# Designing a nanobody against a 3-keto-disaccharide hydrolase domain-containing protein

The target, a 3-keto-disaccharide hydrolase domain-containing protein: MYVDAAVSSFFKPISGRTDQAAGIIFRIQDKDNYYILRVNALEDNINLYKYVAGRRSLIKGVPVNVESGKWQELRVENTGNRIQGFLNGQMVVEATDDTFSAGGVGIWTKADSVTCFDNVQITAR

The starting nanobody, numbered sequentially along its chain: QVQLVESGGGLVQSGDSLRLSCTASGRISDIQENGWYRQAPGKRRELVADIMGSGSAEYADSVKGRFTISRDNTKDTVYLQMNSLKPEDTAVYYCNADDILKGLSYWGKGTQVTVSS

Predicted structure:
Amino acid sequence: MYVDAAVSSFFKPISGRTDQAAGIIFRIQDKDNYYILRVNALEDNINLYKYVAGRRSLIKGVPVNVESGKWQELRVENTGNRIQGFLNGQMVVEATDDTFSAGGVGIWTKADSVTCFDNVQITAR
Amino acid sequence: QVQLVESGGGLVQSGDSLRLSCTASGRISDIQENGWYRQAPGKRRELVADIMGSGSAEYADSVKGRFTISRDNTKDTVYLQMNSLKPEDTAVYYCNADDILKGLSYWGKGTQVTVSS
């Protein structure tokens, strides 16, 4: 259970049959209510979504270069209603949203095989 | 762990309809997103349609108005109704399930859809 936090993980998009996406999920209430900061190496973007009662809404999407086959760092920082997303240390997305104020954290990948995360870190703020 | 099995593909003529089914070995009511993707020879896999736990659905522009995704939690099955098929819809169609809270994604082996002119 976290109110304000920084969550980071390294990820490596692996080419193959799958979509090359990974994400950090945060302020998790349940399976139908949470935020996700999602990076996609095939589409070259980072999108901040929220799920409310199982309905996905885009808060903000940003085109960025996301290299396939290379370890990269994804990080989210949240303070109050401010949400900041970082790729390799650079802030690439910033938004405000009041839907959730606290909750669980996790990571997710769209790969159909081997887990591509390393060094998950959580820092309460 | 969830296995996904697609069925319902085949060879049809332009203008025909097909319904694809994707049956899961586990409960899909716990899955945050289910999707249908397709891959034509020499092309990258692309999203066709997805459906969220709320029942809300999104579609690729190329299939809007012709394809409908639905899911039946009592049968653990996701459907893709494909109407007004075109030769451009020819591809292997893959079922996908995203168990986002468990950090996992599942894919089926695919079913071939071929639309002749």

All structures and outcomes here are computed predictions, with no experimental check.

1. The first variant makes the replacements S29Y and S105N. In the nanobody's CDR1, S29 has a backbone hydrogen bond to target K31, while S105 in CDR3 rests against target K110. The predicted binding verdict is strongly unfavorable. No reliable pose emerges, so the cause is unclear, and the starting nanobody remains the best design so far.

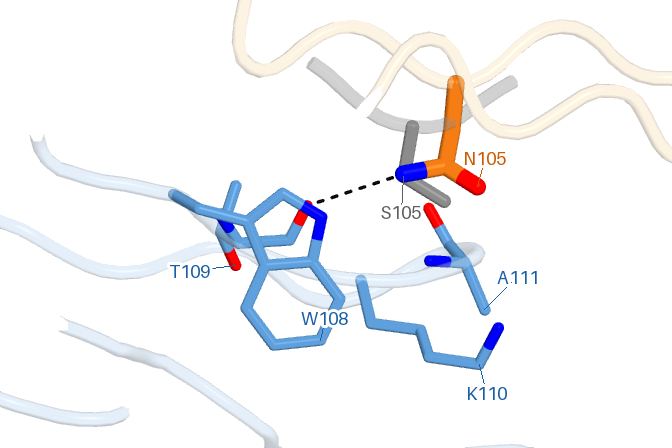
S105N near target W108, T109, K110 and A111, with the old side chain gray, the new one orange and target residues blue. Throughout, dashed lines are the polar contacts of just the one model drawn; only those that persist from model to model count as bonds in the text.

2. S29G and S105D replace the same serines, beside target K31 and K110. The pair is expected to weaken binding greatly and is dropped. Aspartate might seem a natural partner for lysine, but no dependable complex is modelled to support that idea.

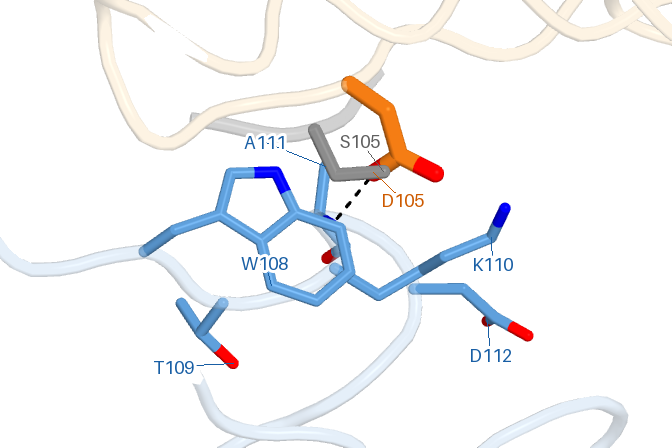
S105D near target W108, K110 and D112.

3. Next come S54F and S105F. S54 in CDR2 hydrogen-bonds to the backbone of target G54 and lies against G54 and R55; S105 touches target K110. Compared with the best design so far, this variant is predicted to bind far more weakly. Its placement is uncertain, and either ring could be too bulky.

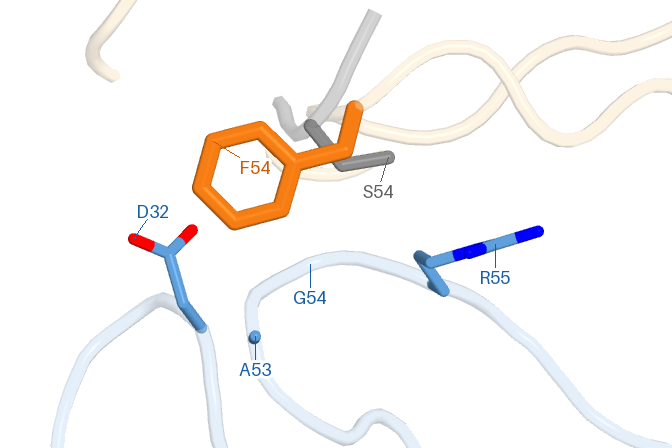
S54F near target A53, G54 and R55.

4. D50Q changes a CDR2 residue salt-bridged to target R56, and I100A shortens a CDR3 residue nestled against target I25, Y34 and W108. The predicted change in binding is a large decrease. There is no trustworthy pose, but losing either the charge pair or the hydrophobic contact could be costly.

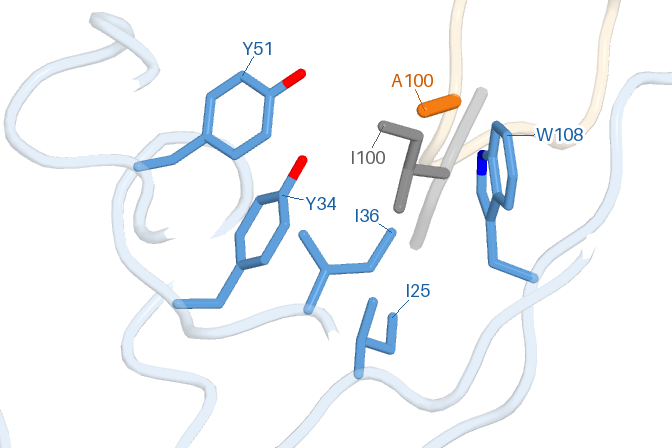
I100A near target I25, Y34 and W108.

5. S29K and S105Q lengthen the serines next to target K31 and K110. Against the best design so far, the variant likely loses on predicted binding by a wide margin. It finds no settled position, leaving the cause unresolved.

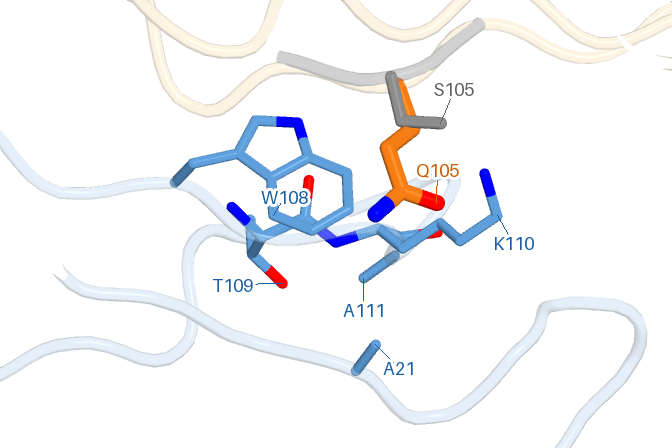
S105Q near target T109 and K110, overlaid on the earlier design's pose.

6. This variant combines S56M and L104I. S56 in CDR2 touches and hydrogen-bonds to target R55, and the backbone of L104 in CDR3 hydrogen-bonds to target W108. The computed verdict on binding is very unfavorable, with no convincing pose. Methionine lacks serine's hydroxyl, and isoleucine's branching near the backbone may strain the loop.

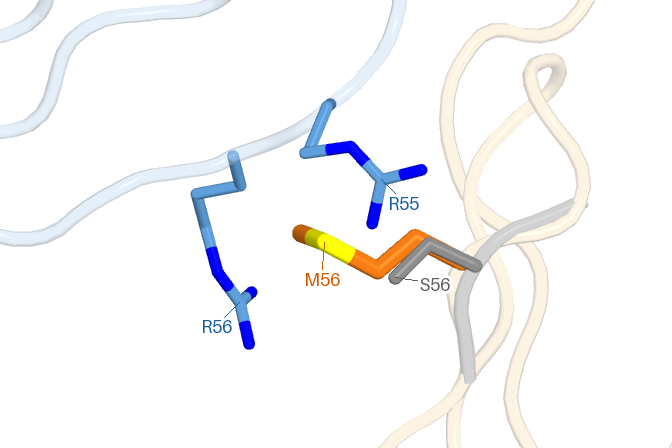
S56M near target R55 and R56, overlaid on the earlier design's pose.

7. S56D alters the same partner of target R55, while D98M replaces a CDR3 residue that lies against target W108 and forms a salt bridge with K110. Together they are expected to weaken binding sharply. The complex is too uncertain to inspect, though methionine cannot preserve that salt bridge.

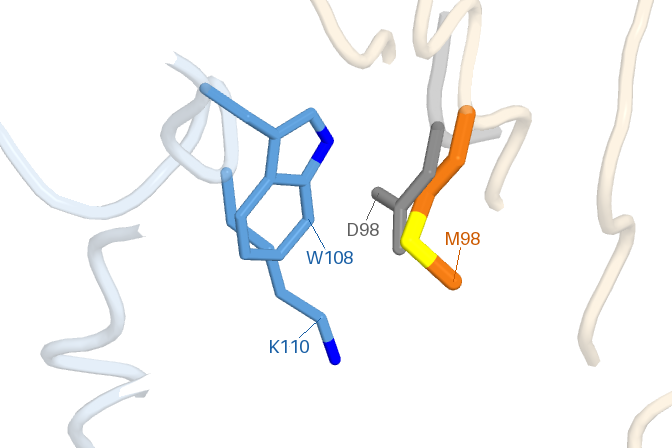
D98M near target W108 and K110.

8. D98Y and L104V both change neighbors of target W108, with D98 also pairing with target K110. The variant is modelled as a much weaker binder than the best design so far, without a credible pose. Both D98 variants remove its charge, which suggests that it matters, although each carries a second replacement.

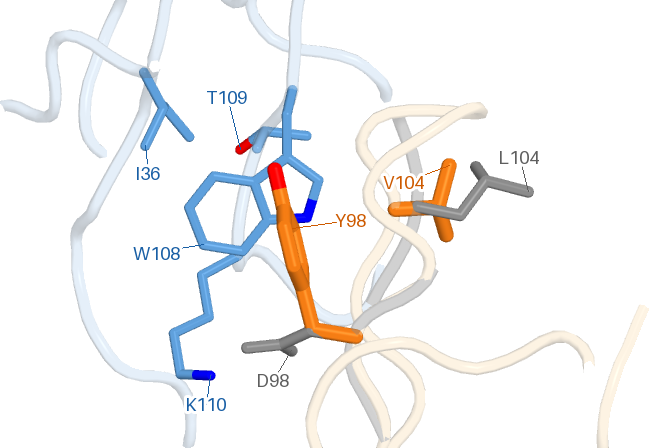
D98Y and L104V near target W108, T109 and K110, overlaid on the earlier design's pose.

9. G53Y enlarges a CDR2 glycine that only grazes target G54, and L101R replaces a CDR3 leucine lying against target I28, K31 and Y34. Predicted binding falls steeply, and the placement is unreliable. Tyrosine may not fit, or arginine may be repelled by target K31.

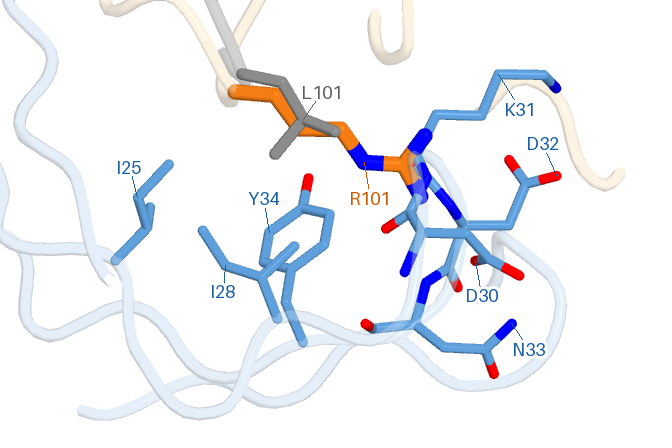
L101R near target I28, K31 and Y34, overlaid on the earlier design's pose.

10. M52F and I100M come next. M52 in CDR2 rests on target R55 and R56, and I100 on target I25, Y34 and W108. Against the best design so far, the pair likely wins on predicted binding, and both are carried forward. F52 now contacts only R56, and M100 keeps Y34 and W108, while nanobody L101 loses touch with Y34. These contacts do not explain the gain, though an aromatic ring can stack well against arginine.

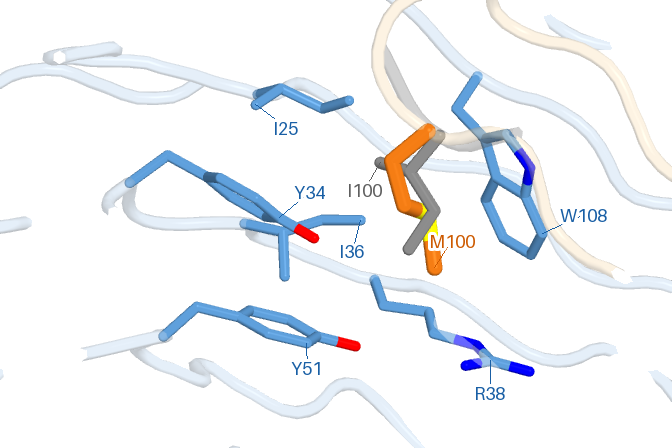
I100M near target I25, Y34 and W108.

11. F52M restores methionine where phenylalanine meets target R56, and G103S adds a side chain where CDR3 brushes target I107, W108 and T109. The predicted binding verdict is heavily unfavorable, with no reliable pose, so F52 and G103 stay. Because the starting design docks with M52, suspicion falls more on G103S, though it is not tested alone.

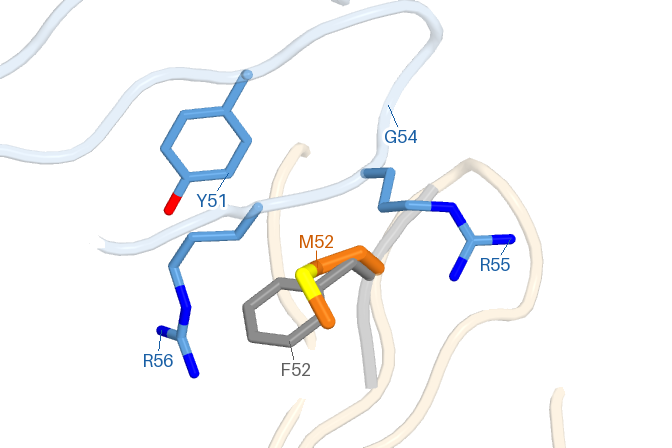
F52M near target R55 and R56.

12. D30Q and E33V both lie in CDR1. Nanobody D30 skims target K31, whereas E33 forms salt bridges with target R38 and R56 and touches and hydrogen-bonds to Y51. The replacements are expected to weaken binding severely. No dependable complex emerges, plausibly because valine can make none of glutamate's polar bonds.

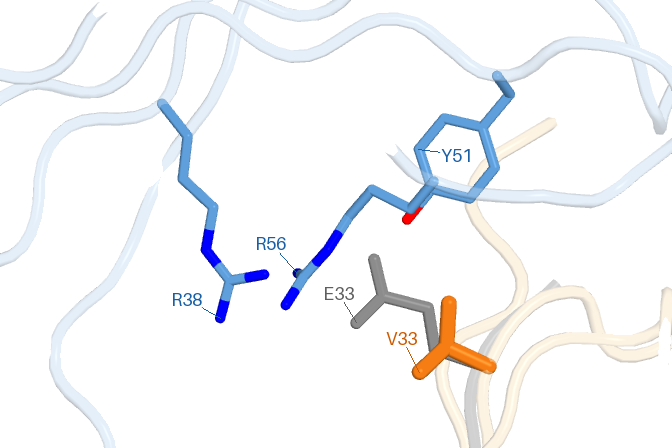
E33V near target R38, Y51 and R56, overlaid on the earlier design's pose.

13. S54L is paired with S105G. S54 shares a backbone hydrogen bond with target G54 and sits against G54 and R55; S105 touches target K110. The variant is predicted to bind far less well than the best design so far. Its pose is uncertain, but as with S54F, a larger side chain may crowd the target.

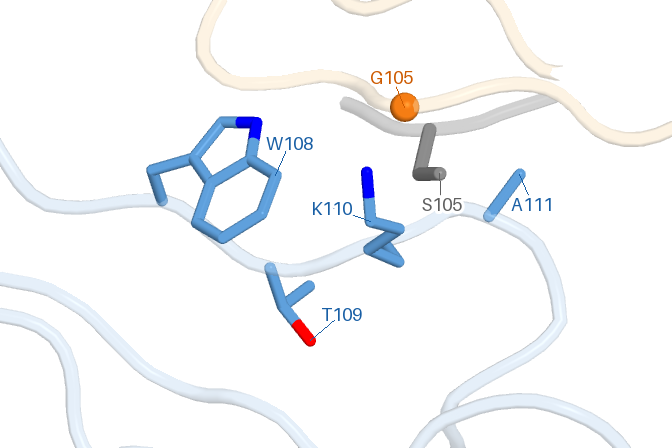
S105G near target T109, K110 and A111.

14. E58D shortens a CDR2 residue salt-bridged to target R56, and N96E changes a CDR3 residue hydrogen-bonded to target K110. The predicted change in binding is a decrease, so neither is kept. E96 gains a salt bridge with K110, but D58 hardly reaches R56. Nanobody E33 also loses its bridge to target R38, and L104 its backbone bond to target W108. The new charge pair apparently cannot offset these losses.

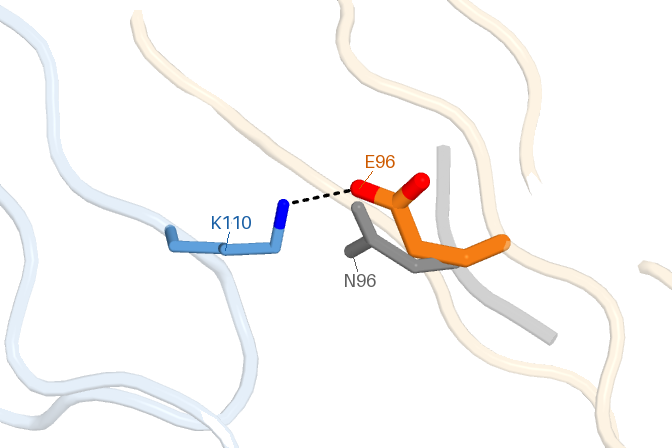
N96E near target K110.

15. This variant carries Q32L and L101V. Q32 in CDR1 hydrogen-bonds to the backbone of target K31 and leans on Y34, while L101 contacts target I28 and K31. Against the best design so far, it likely loses heavily on predicted binding. With no trustworthy pose, the loss of glutamine's amide and valine's shorter reach are both possible causes.

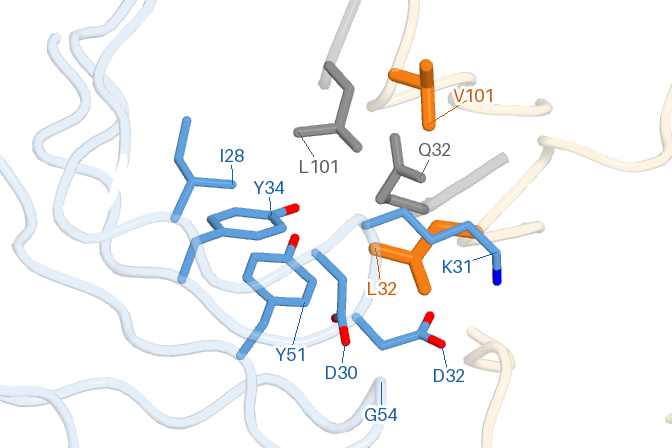
Q32L and L101V near target I28, K31 and Y34.

16. S29A and S105D revisit the serines, with S29 now only grazing target K31 and S105 still against target K110. The computed binding verdict is strongly unfavorable, and the placement is again unreliable. Every S29 replacement comes with one at 105, so their effects cannot be separated.

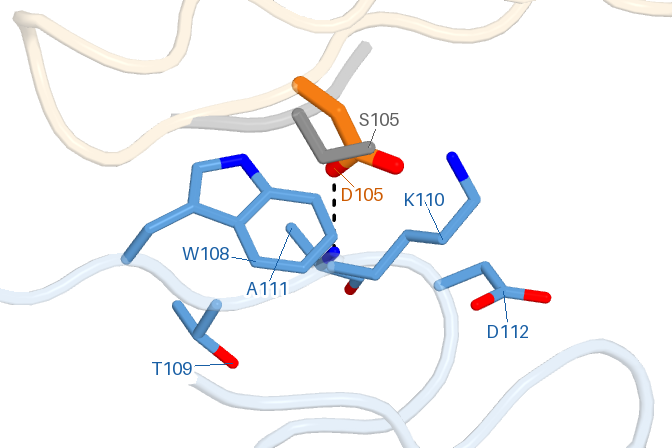
S105D near target T109, K110 and D112.

17. M100Y and S105G replace the methionine against target Y34 and W108 and the serine against target K110. They are expected to improve binding, and both are carried forward. Y100 contacts target I25, Y34, I36, Y51 and W108 and hydrogen-bonds to R38, while G105 makes backbone hydrogen bonds with target T109 and A111. In the framework, Y37 meets target L42, and R44 bonds to the backbone of target A41 and pairs with target D44. Nanobody Q32 and N96 lose their hydrogen bonds to the target. Tyrosine probably fills the hydrophobic pocket better, and glycine may let the backbones approach, but neither can be credited alone. S105G's return suggests that S54L was the main problem in variant 13.

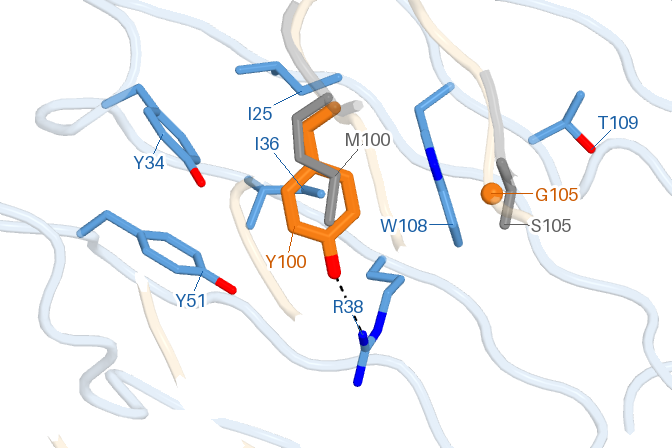
M100Y and S105G near target I25, Y34, I36, R38, Y51, W108 and T109.

18. N96D changes a residue now only brushing target K110, and L101I reshapes one lying against target I28 and K31. Compared with the best design so far, the variant is predicted to bind more tightly, and both replacements stay. D96 rests against K110 and forms a salt bridge, while I101 keeps only K31. The charge pair is a plausible contributor, though N96E also formed one in a poorer variant; side-chain length or the accompanying changes may account for the difference.

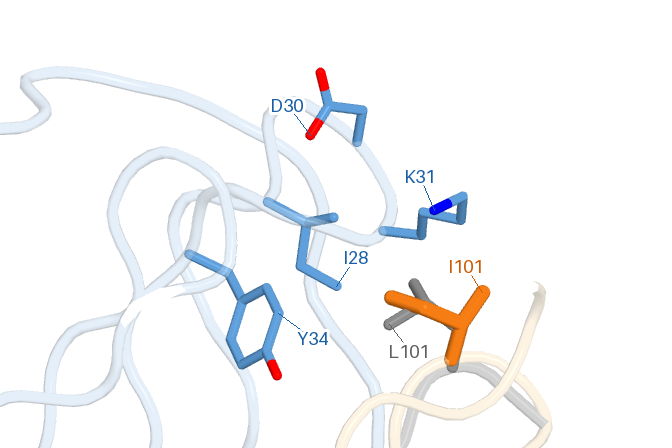
L101I near target I28, K31 and Y34.

Variant 18 is the best overall, carrying M52F, N96D, I100Y, L101I and S105G. It has a confidently modelled interface and is predicted to bind far better than the start.

Its sequence: QVQLVESGGGLVQSGDSLRLSCTASGRISDIQENGWYRQAPGKRRELVADIFGSGSAEYADSVKGRFTISRDNTKDTVYLQMNSLKPEDTAVYYCDADDYIKGLGYWGKGTQVTVSS

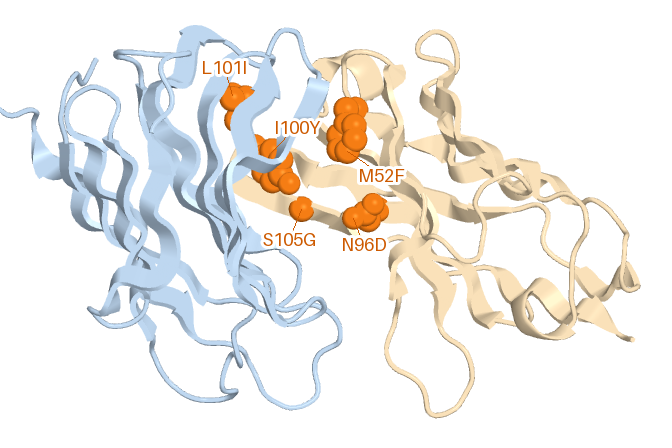
The final complex, with the target pale blue, the nanobody pale orange and side chains that differ from the start as orange spheres.

For this target, the predictions favor acidic side chains facing its basic residues: nanobody E33, D50 and E58 around target R56, with E33 also reaching R38, and nanobody D96 and D98 at target K110. They favor tyrosine at 100, with its ring among target I25, Y34, I36, Y51 and W108 and its hydroxyl available to R38. The best design also has an aromatic at 52 against target R56, a branched hydrophobic residue at 101 against target K31, and glycines at 103 and 105 that, with L104, bond through their backbones to target W108 and T109. Framework Y37 and R44 extend the interface to target A41, L42 and D44.

The predictions discourage removing the charges at 33, 50 and 98, shortening E58, shrinking position 100 to alanine, or enlarging positions 53, 54, 103 and 105. Since replacements always came in pairs, each of these single-position preferences remains an inference.